User: Which surface of the target does this binder cover? The target is a GCN5-related N-acetyltransferase from Chromohalobacter, and the design is an 83-residue minibinder.

Target sequence: MTIRNAEEQDLARVVEIYNAAVPSKRSTADTEPVSIASKSEWFRKHNPERRPLLVYEINDEVAAWVSFEDFYGRPAYHYTAEISIYISPEHQGQRLGQTLLREALELAPKLELKTLIGYVFAHNEPSIRLLRGFGFQEWGRLPNVAEMDGKEFSLCIMGKRLGNATPSNETM

Starting binder: HGYTRAQIRQMMRDSEANFIRRKARLEGHRRQILAKYYELKNDANGSGDQIFLLARLAAAVPREIARLRRRYEQRMADLRAML

Modelled complex:
Amino acid sequence: MTIRNAEEQDLARVVEIYNAAVPSKRSTADTEPVSIASKSEWFRKHNPERRPLLVYEINDEVAAWVSFEDFYGRPAYHYTAEISIYISPEHQGQRLGQTLLREALELAPKLELKTLIGYVFAHNEPSIRLLRGFGFQEWGRLPNVAEMDGKEFSLCIMGKRLGNATPSNETM
Amino acid sequence: HGYTRAQIRQMMRDSEANFIRRKARLEGHRRQILAKYYELKNDANGSGDQIFLLARLAAAVPREIARLRRRYEQRMADLRAML
Repeated sequence: MTIRNAEEQDLARVVEIYNAAVPSKRSTADTEPVSIASKSEWFRKHNPERRPLLVYEINDEVAAWVSFEDFYGRPAYHYTAEISIYISPEHQGQRLGQTLLREALELAPKLELKTLIGYVFAHNEPSIRLLRGFGFQEWGRLPNVAEMDGKEFSLCIMGKRLGNATPSNETM
Repeated sequence: HGYTRAQIRQMMRDSEANFIRRKARLEGHRRQILAKYYELKNDANGSGDQIFLLARLAAAVPREIARLRRRYEQRMADLRAML
């Protein structure tokens, strides 16, 4: 089993794993499967040094991925990233979420990140529990901002300050 | 090695089933890539960057299948040697 940076040939599998989450309406706001072509710019924005896209291989097949993305993309947010974790249906229940989140938290200080943000639908209790188990807290809740199949859903903003973050006013 | 002959034969069946599934997945990806590639080529508004990406991804699939087959064949040879 191997964690590595995604390569261009992984894009089809990354999209396939993402699209498998669409029917559940727990992990993504996309209501229909996305095309491989539509994700090409999203894929190219990632890089190993600042905002990686990591794939997790089991038996030479990508089973899961984690992405680091800019939070809002404005200069003031440079040290904050959004993370997203997706696991293929055939590999759920194997604690891959815990493994990927642990690896992401170990990597994040090396990317000079001070803060991680996860956007999670409020009804996605397994993901919320996973994040809380790694020290994420609910920093915000946006009521009824999403609509899927005529039903409204709330979005939780889960946040974590990393150990390398400098308290700005506590030592003065 | 610690495995019975029956266990090794089951491992061989599992390896073959896994190879068939993964190859079919790659072939499915190639079909999806080519379908979108030709759709974009026939669209006056199709993105050249996306067309080039899809062409490269489609060309890479046969190489990925060849790598998968070589790894599968090596694993089967290793398992046969354990019988």

Expert: It covers a mostly helical, acidic surface. The target's Glu8, Gln9, Ala12, Arg13 and Glu16 form one stretch, with a nonpolar patch at Ile36 and Ala37 and more negative charge at Asp60, Glu61 and Glu90. The binder lays two helices across it. All structures and binding effects described here are computed, not measured. Each step is compared with the incumbent, the best design so far.

User: What does p.Leu54Met/p.Leu57Lys do to the binder?

Expert: The pair is predicted to be damaging. On the binder's second helix, Leu54 rests against target Ala37 and Leu57 against target Glu8. Lysine might seem a good partner for glutamate, but the variant has no reliable placement on the target, and neither swap can be blamed alone. The start remains the incumbent.

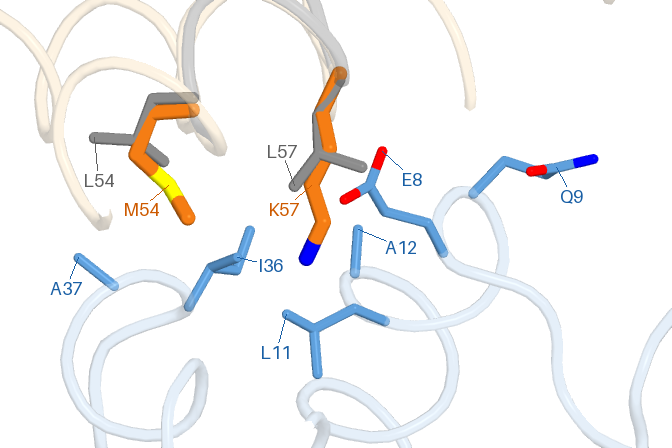
The p.Leu54Met/p.Leu57Lys variant is overlaid on the earlier pose near target Glu8 and Ala37, with old side chains gray, new ones orange and target residues blue. These views use one predicted model apiece and draw its polar contacts as dashes; the description keeps to bonds found in a majority of the models.

User: What about p.His29Asn?

Expert: This swap is predicted to be damaging and is dropped. Binder His29, on the first helix, lies against target Ala12, Arg13 and Glu16 and hydrogen-bonds to Glu16. Asparagine can also form hydrogen bonds, but may not fill the space as the ring does. The variant's pose is too uncertain to confirm that.

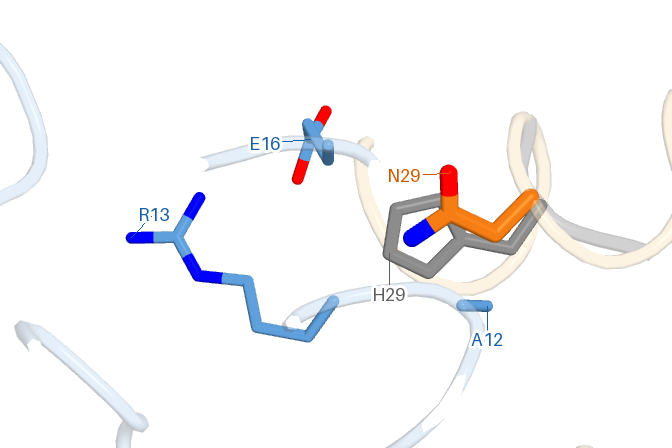
The p.His29Asn variant is laid onto the earlier pose beside target Ala12, Arg13 and Glu16.

User: And p.His29Lys/p.Gln50Leu?

Expert: Together they are predicted to be damaging, so the incumbent stays. The binder gives up both the His29 ring and the amide of Gln50, on the second helix, which hydrogen-bonds to the backbone of target Ala37. No dependable new contacts emerge, and this step cannot separate the two losses.

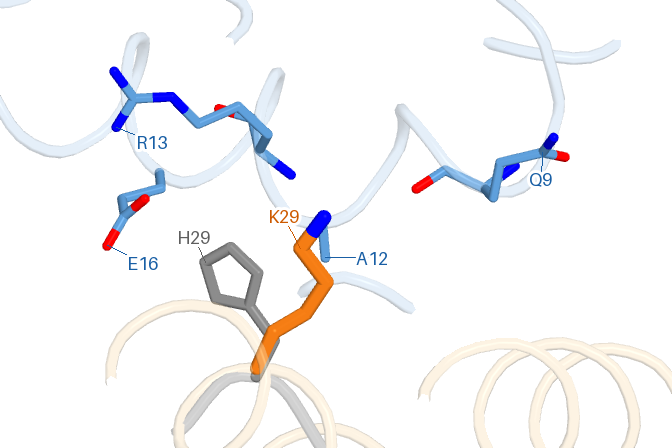
The p.His29Lys swap is superimposed on the earlier pose near target Gln9, Ala12, Arg13 and Glu16.

User: How does p.Gln50Leu fare alone?

Expert: By itself it is predicted to be damaging. Leucine's side chain cannot hydrogen-bond to the backbone of target Ala37, which plausibly explains why the variant finds no settled pose. This swap could account for the previous result, leaving the effect of lysine at binder position 29 unknown.

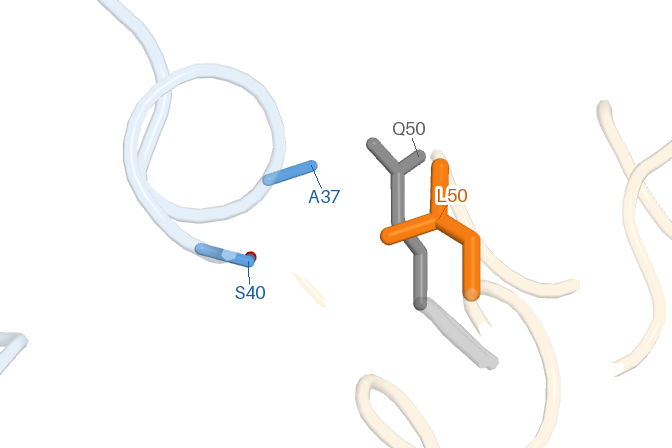
The p.Gln50Leu swap appears beside target Ala37 and Ser40.

User: What happens with p.Arg71Tyr?

Expert: Tyrosine here is predicted to be damaging. Binder Arg71, on the second helix, leans on target Asp60 and forms a salt bridge with it. Tyrosine is bulky but neutral, so the missing charge is a likely cause, although its own contacts are unresolved.

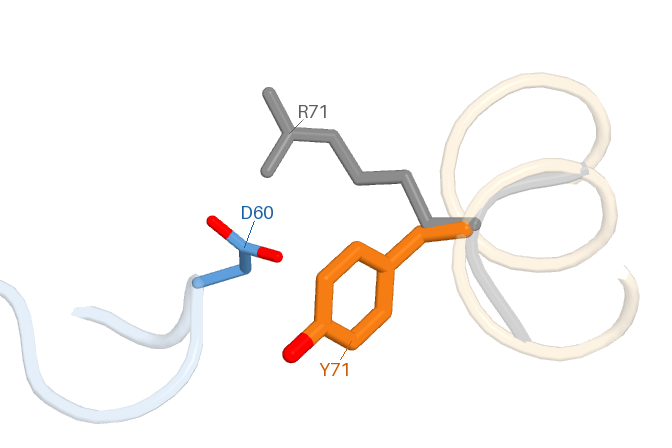
The p.Arg71Tyr variant is overlaid on the earlier pose next to target Asp60.

User: How about p.Ile33Phe/p.Arg71Asp?

Expert: That combination is predicted to be damaging. Binder Ile33, on the first helix, touches target Ile36, where phenylalanine might be crowded. Aspartate in place of binder Arg71 could repel target Asp60. Either could contribute, and the variant cannot be placed with confidence.

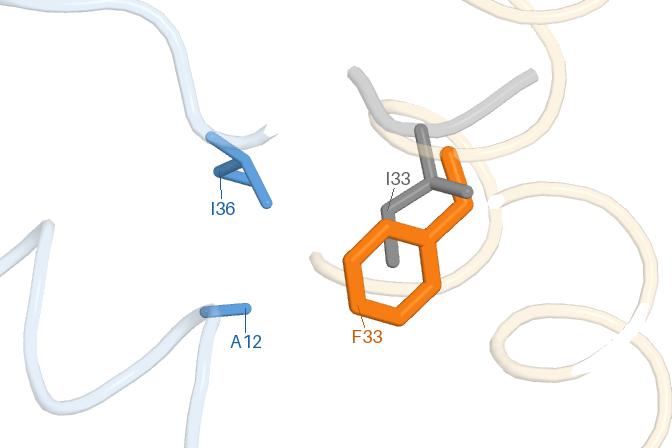
The p.Ile33Phe swap is shown with target Ala12 and Ile36.

User: And p.Arg71Ala?

Expert: Alanine is predicted to be damaging as well. It removes the salt bridge to target Asp60 and leaves the pose uncertain. Aromatic, acidic and small replacements all lack arginine's long, positive side chain, which suggests that this is what the site favors.

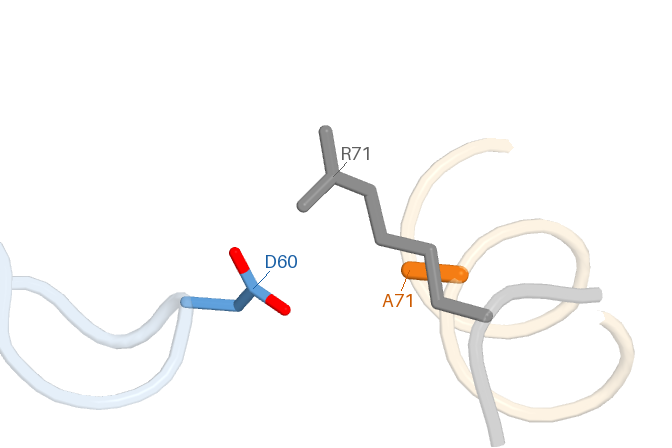
The p.Arg71Ala swap is drawn beside target Asp60.

User: What does p.His29Phe/p.Leu54Trp do?

Expert: This step is predicted to be damaging. Phenylalanine keeps a ring at binder position 29 but cannot hydrogen-bond to target Glu16, while tryptophan is much larger than the leucine against target Ala37. With two swaps and no trustworthy pose, lost bonding and crowding both remain possible.

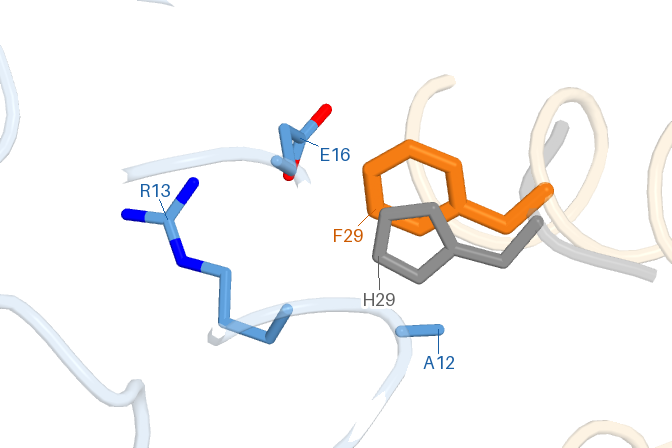
The p.His29Phe swap is laid onto the earlier pose by target Ala12, Arg13 and Glu16.

User: What about p.Leu53Tyr?

Expert: It is predicted to be damaging. Binder Leu53, on the second helix, fits against target Glu8 and Ser40. A longer, rigid ring may not suit that space, though no clear bound arrangement emerges to show it.

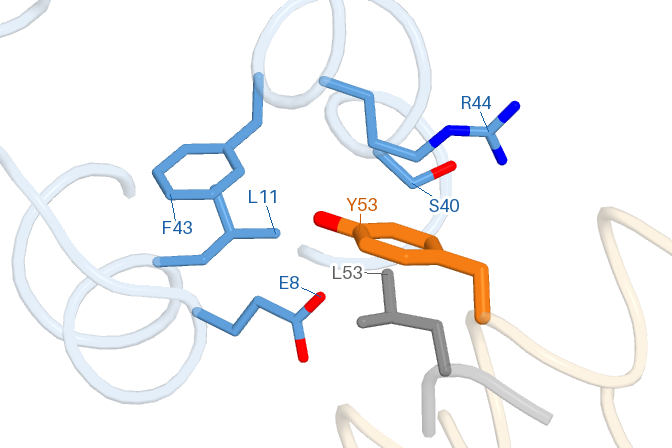
The p.Leu53Tyr swap appears among target Glu8, Leu11, Ser40, Phe43 and Arg44.

User: And p.Leu54Asn?

Expert: Asparagine is predicted to be damaging here. It trades the nonpolar contact with target Ala37 for a polar amide, and the binder's placement becomes doubtful. The methionine and tryptophan variants also fall behind, so leucine's shape may matter along with its oiliness, but each of those carries a second swap.

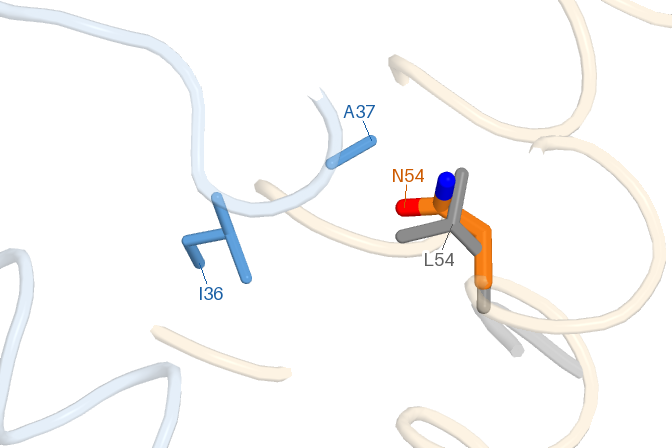
The p.Leu54Asn swap is shown near target Ile36 and Ala37.

User: How does p.Arg22Gln/p.Arg56Lys compare?

Expert: These swaps are predicted to be damaging, so the start is still the incumbent. Binder Arg22, on the first helix, hydrogen-bonds to the backbone of target Asn59 and Asp60. Binder Arg56, on the second, forms a salt bridge with target Glu8. Glutamine loses charge and lysine loses some reach, but the unresolved pose does not show which matters.

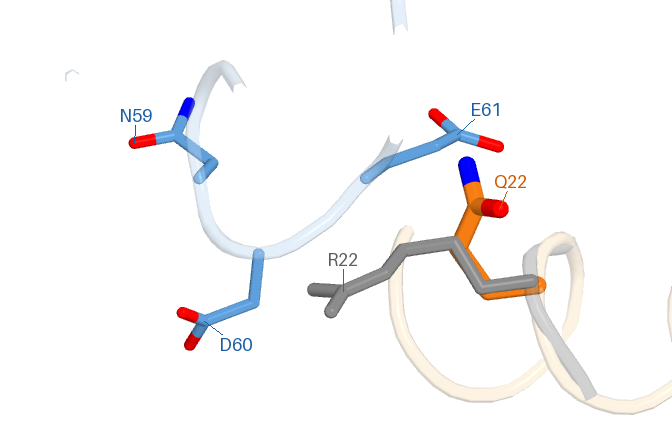
The p.Arg22Gln swap is superimposed on the earlier pose beside target Asn59, Asp60 and Glu61.

User: What happens with p.Lys36Glu?

Expert: It is predicted to be strongly advantageous, and this variant becomes the incumbent. Binder Lys36, on the first helix, simply rests against target Ala37. Glutamate instead lies against target Ser35 and Ile36 and hydrogen-bonds to the backbone of target Ile36 and Ala37. Those residues begin a helix, where exposed backbone NH groups generally welcome a negative side chain, so the glutamate probably caps it. Nearby, binder Gln32 and Leu54 gain contact with target Ile36, while binder Ile33 loses it.

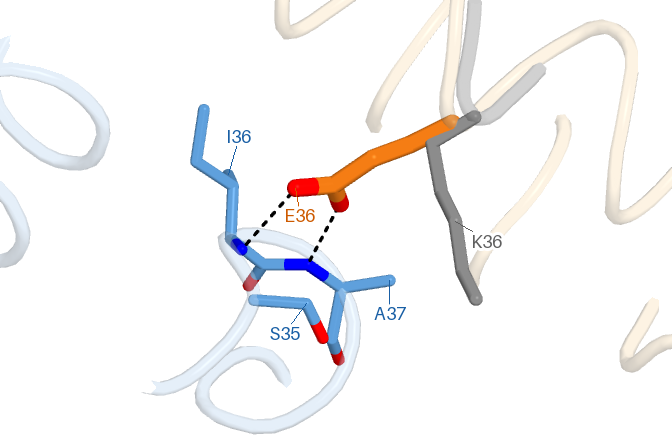
The p.Lys36Glu swap is drawn with target Ser35, Ile36 and Ala37.

User: What about p.Arg25Tyr/p.Glu36Gln?

Expert: Against the new incumbent, the pair is predicted to be severely damaging and is discarded. Binder Arg25, on the first helix, forms salt bridges with target Glu16, Glu61 and Glu90, despite the like charge of target Arg13 close by. Tyrosine cannot keep those bridges, and glutamine neutralizes the apparent helix cap. No convincing pose remains, and each swap's share of the loss is unknown.

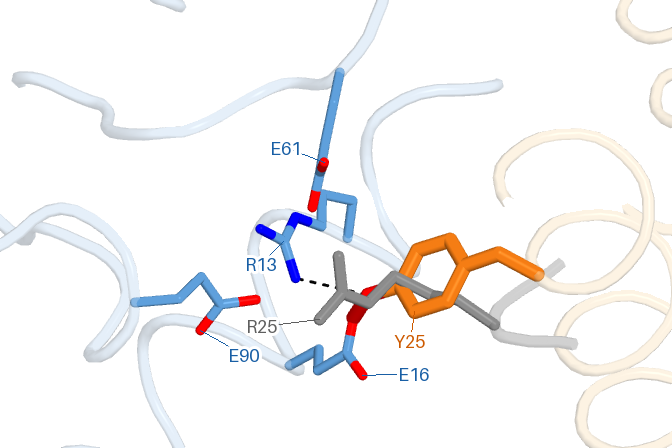
The p.Arg25Tyr swap appears among target Arg13, Glu16, Glu61 and Glu90.

User: And p.Phe52Asp/p.Glu64Met?

Expert: This step is predicted to be advantageous, so both swaps join Glu36 in the incumbent binder. Both lie on the second helix. Binder Glu64 touches target Gln9 in the starting design but has no steady contact by this stage. Methionine settles against Gln9 and removes a negative charge near an acidic surface, which may help. Binder position 52 makes no lasting target contact with either side chain, yet an indirect contribution cannot be excluded.

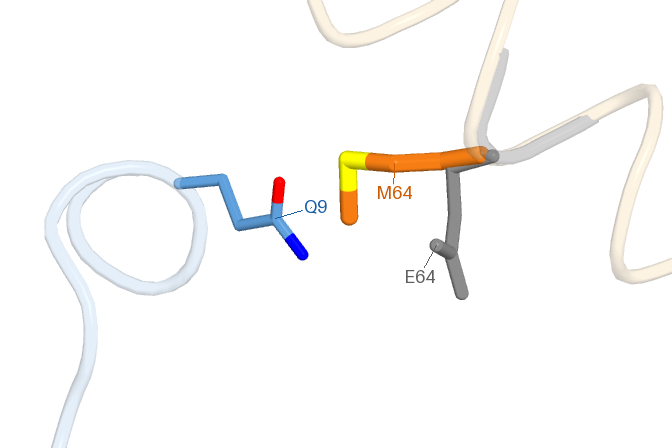
The p.Glu64Met swap is shown beside target Gln9.

User: What does p.Arg22His do?

Expert: Histidine is predicted to be tolerated, with essentially no change, and the incumbent keeps arginine. The hydrogen bonds to the backbone of target Asn59 and Asp60 disappear, while contact with target Glu61 persists. Those bonds therefore seem dispensable in this design, however useful they look in the structure.

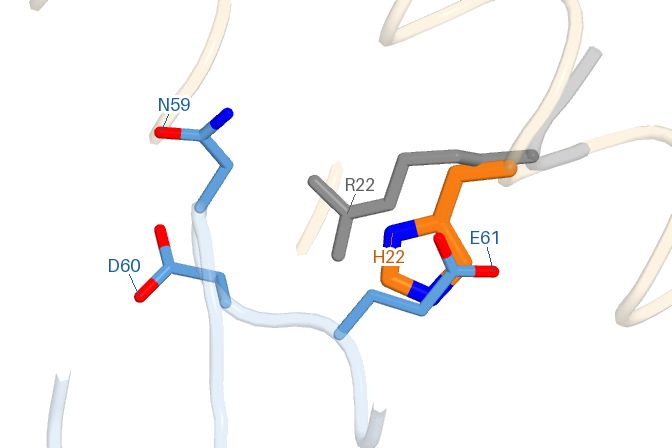
The p.Arg22His swap is drawn near target Asn59, Asp60 and Glu61.

User: How about p.Gln32Met/p.Arg56Gln?

Expert: The two are predicted to be damaging and are not kept. Methionine loses the contact that binder Gln32, on the first helix, makes with target Ile36. Binder Gln56 only grazes target Glu8, where arginine forms a salt bridge. Elsewhere, binder Ile33 gains contact with target Ala12, and binder Arg25 stops pressing against target Glu16. Both variants that replace binder Arg56 fall behind, hinting that it matters, but neither isolates it.

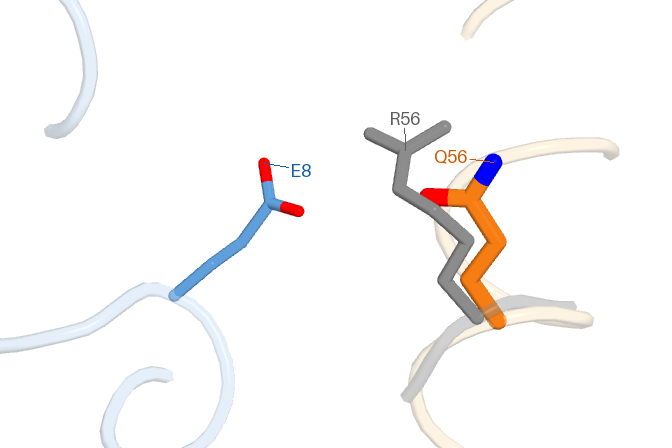
The p.Arg56Gln swap appears next to target Glu8.

User: And p.Gly48Gln?

Expert: This swap is predicted to be tolerated, about level with the incumbent, and is not carried forward. Neither glycine nor glutamine at this position on the binder's second helix holds a contact with the target, which fits the neutral result.

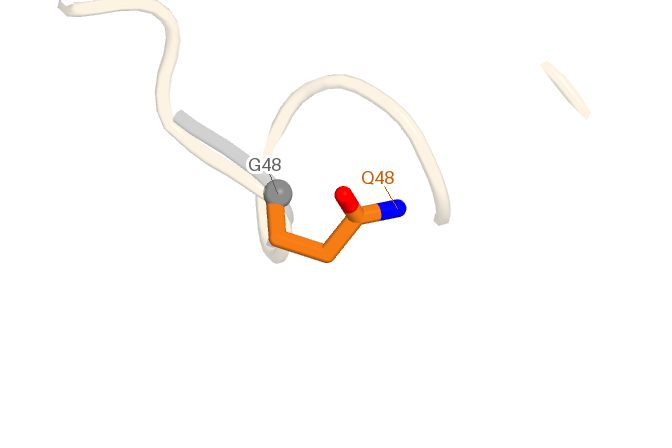
The p.Gly48Gln swap is shown with no target residue close enough to draw.

User: What happens with p.Ala60Leu/p.Met64Trp?

Expert: The combination is predicted to be strongly damaging, and the incumbent stands. Binder Ala60, on the second helix, brushes target Gln9, whereas leucine makes no steady contact. Tryptophan still meets Gln9 as methionine does, but binder Leu57 loses its contact with target Leu11. The added bulk may shift the helix, although these modest contact changes do not fully explain so large a loss.

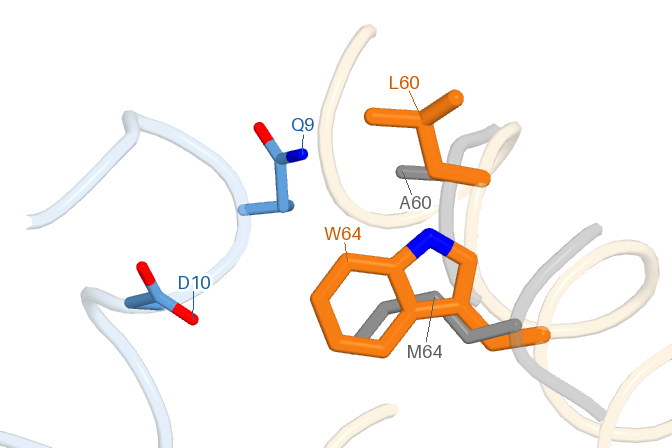
The p.Ala60Leu/p.Met64Trp swaps are drawn with target Gln9 and Asp10.

User: Which design ranks highest overall?

Expert: The binder carrying p.Lys36Glu/p.Phe52Asp/p.Glu64Met ranks far above the start in the predictions, and its modelled interface is confident.

Final binder: HGYTRAQIRQMMRDSEANFIRRKARLEGHRRQILAEYYELKNDANGSGDQIDLLARLAAAVPRMIARLRRRYEQRMADLRAML

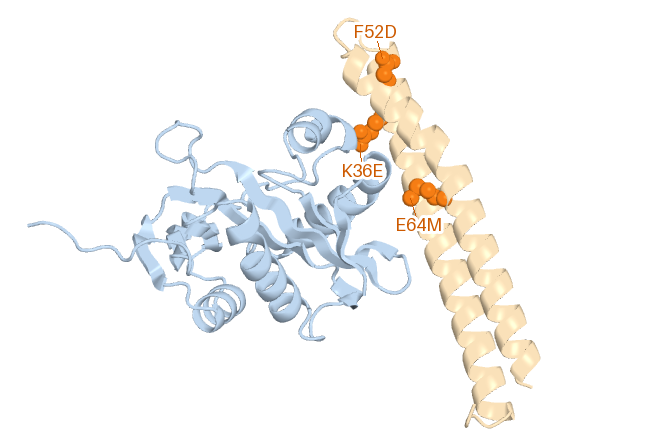
The whole final complex shows the target in pale blue and the binder in pale orange, with side chains that differ from the start as orange spheres.

User: What does this target want from a binder?

Expert: The predictions most clearly favor glutamate at binder position 36, accepting hydrogen bonds from the backbone of target Ile36 and Ala37. Even on an acidic target, the start of a helix can reward a negative charge.

Single swaps also support keeping binder His29 for its ring and its bond to target Glu16, binder Gln50 for its bond to target Ala37, and binder Arg71 opposite target Asp60, along with leucines at binder positions 53 and 54. Paired swaps give less direct support to the binder's Arg25 and Arg56 for salt bridges, and to its Gln32, Leu57 and Met64 for close packing. The binder has some freedom at position 22, which accepts histidine, and at position 48, which accepts glutamine.

The predictions argue against neutralizing or reversing the charge at binder position 71, stripping the hydrogen-bonding group from position 50, and putting tyrosine at 53 or asparagine at 54. More tentatively, they disfavor extra bulk at binder positions 54, 60 and 64, where the second helix seems to fit best with small or medium nonpolar side chains.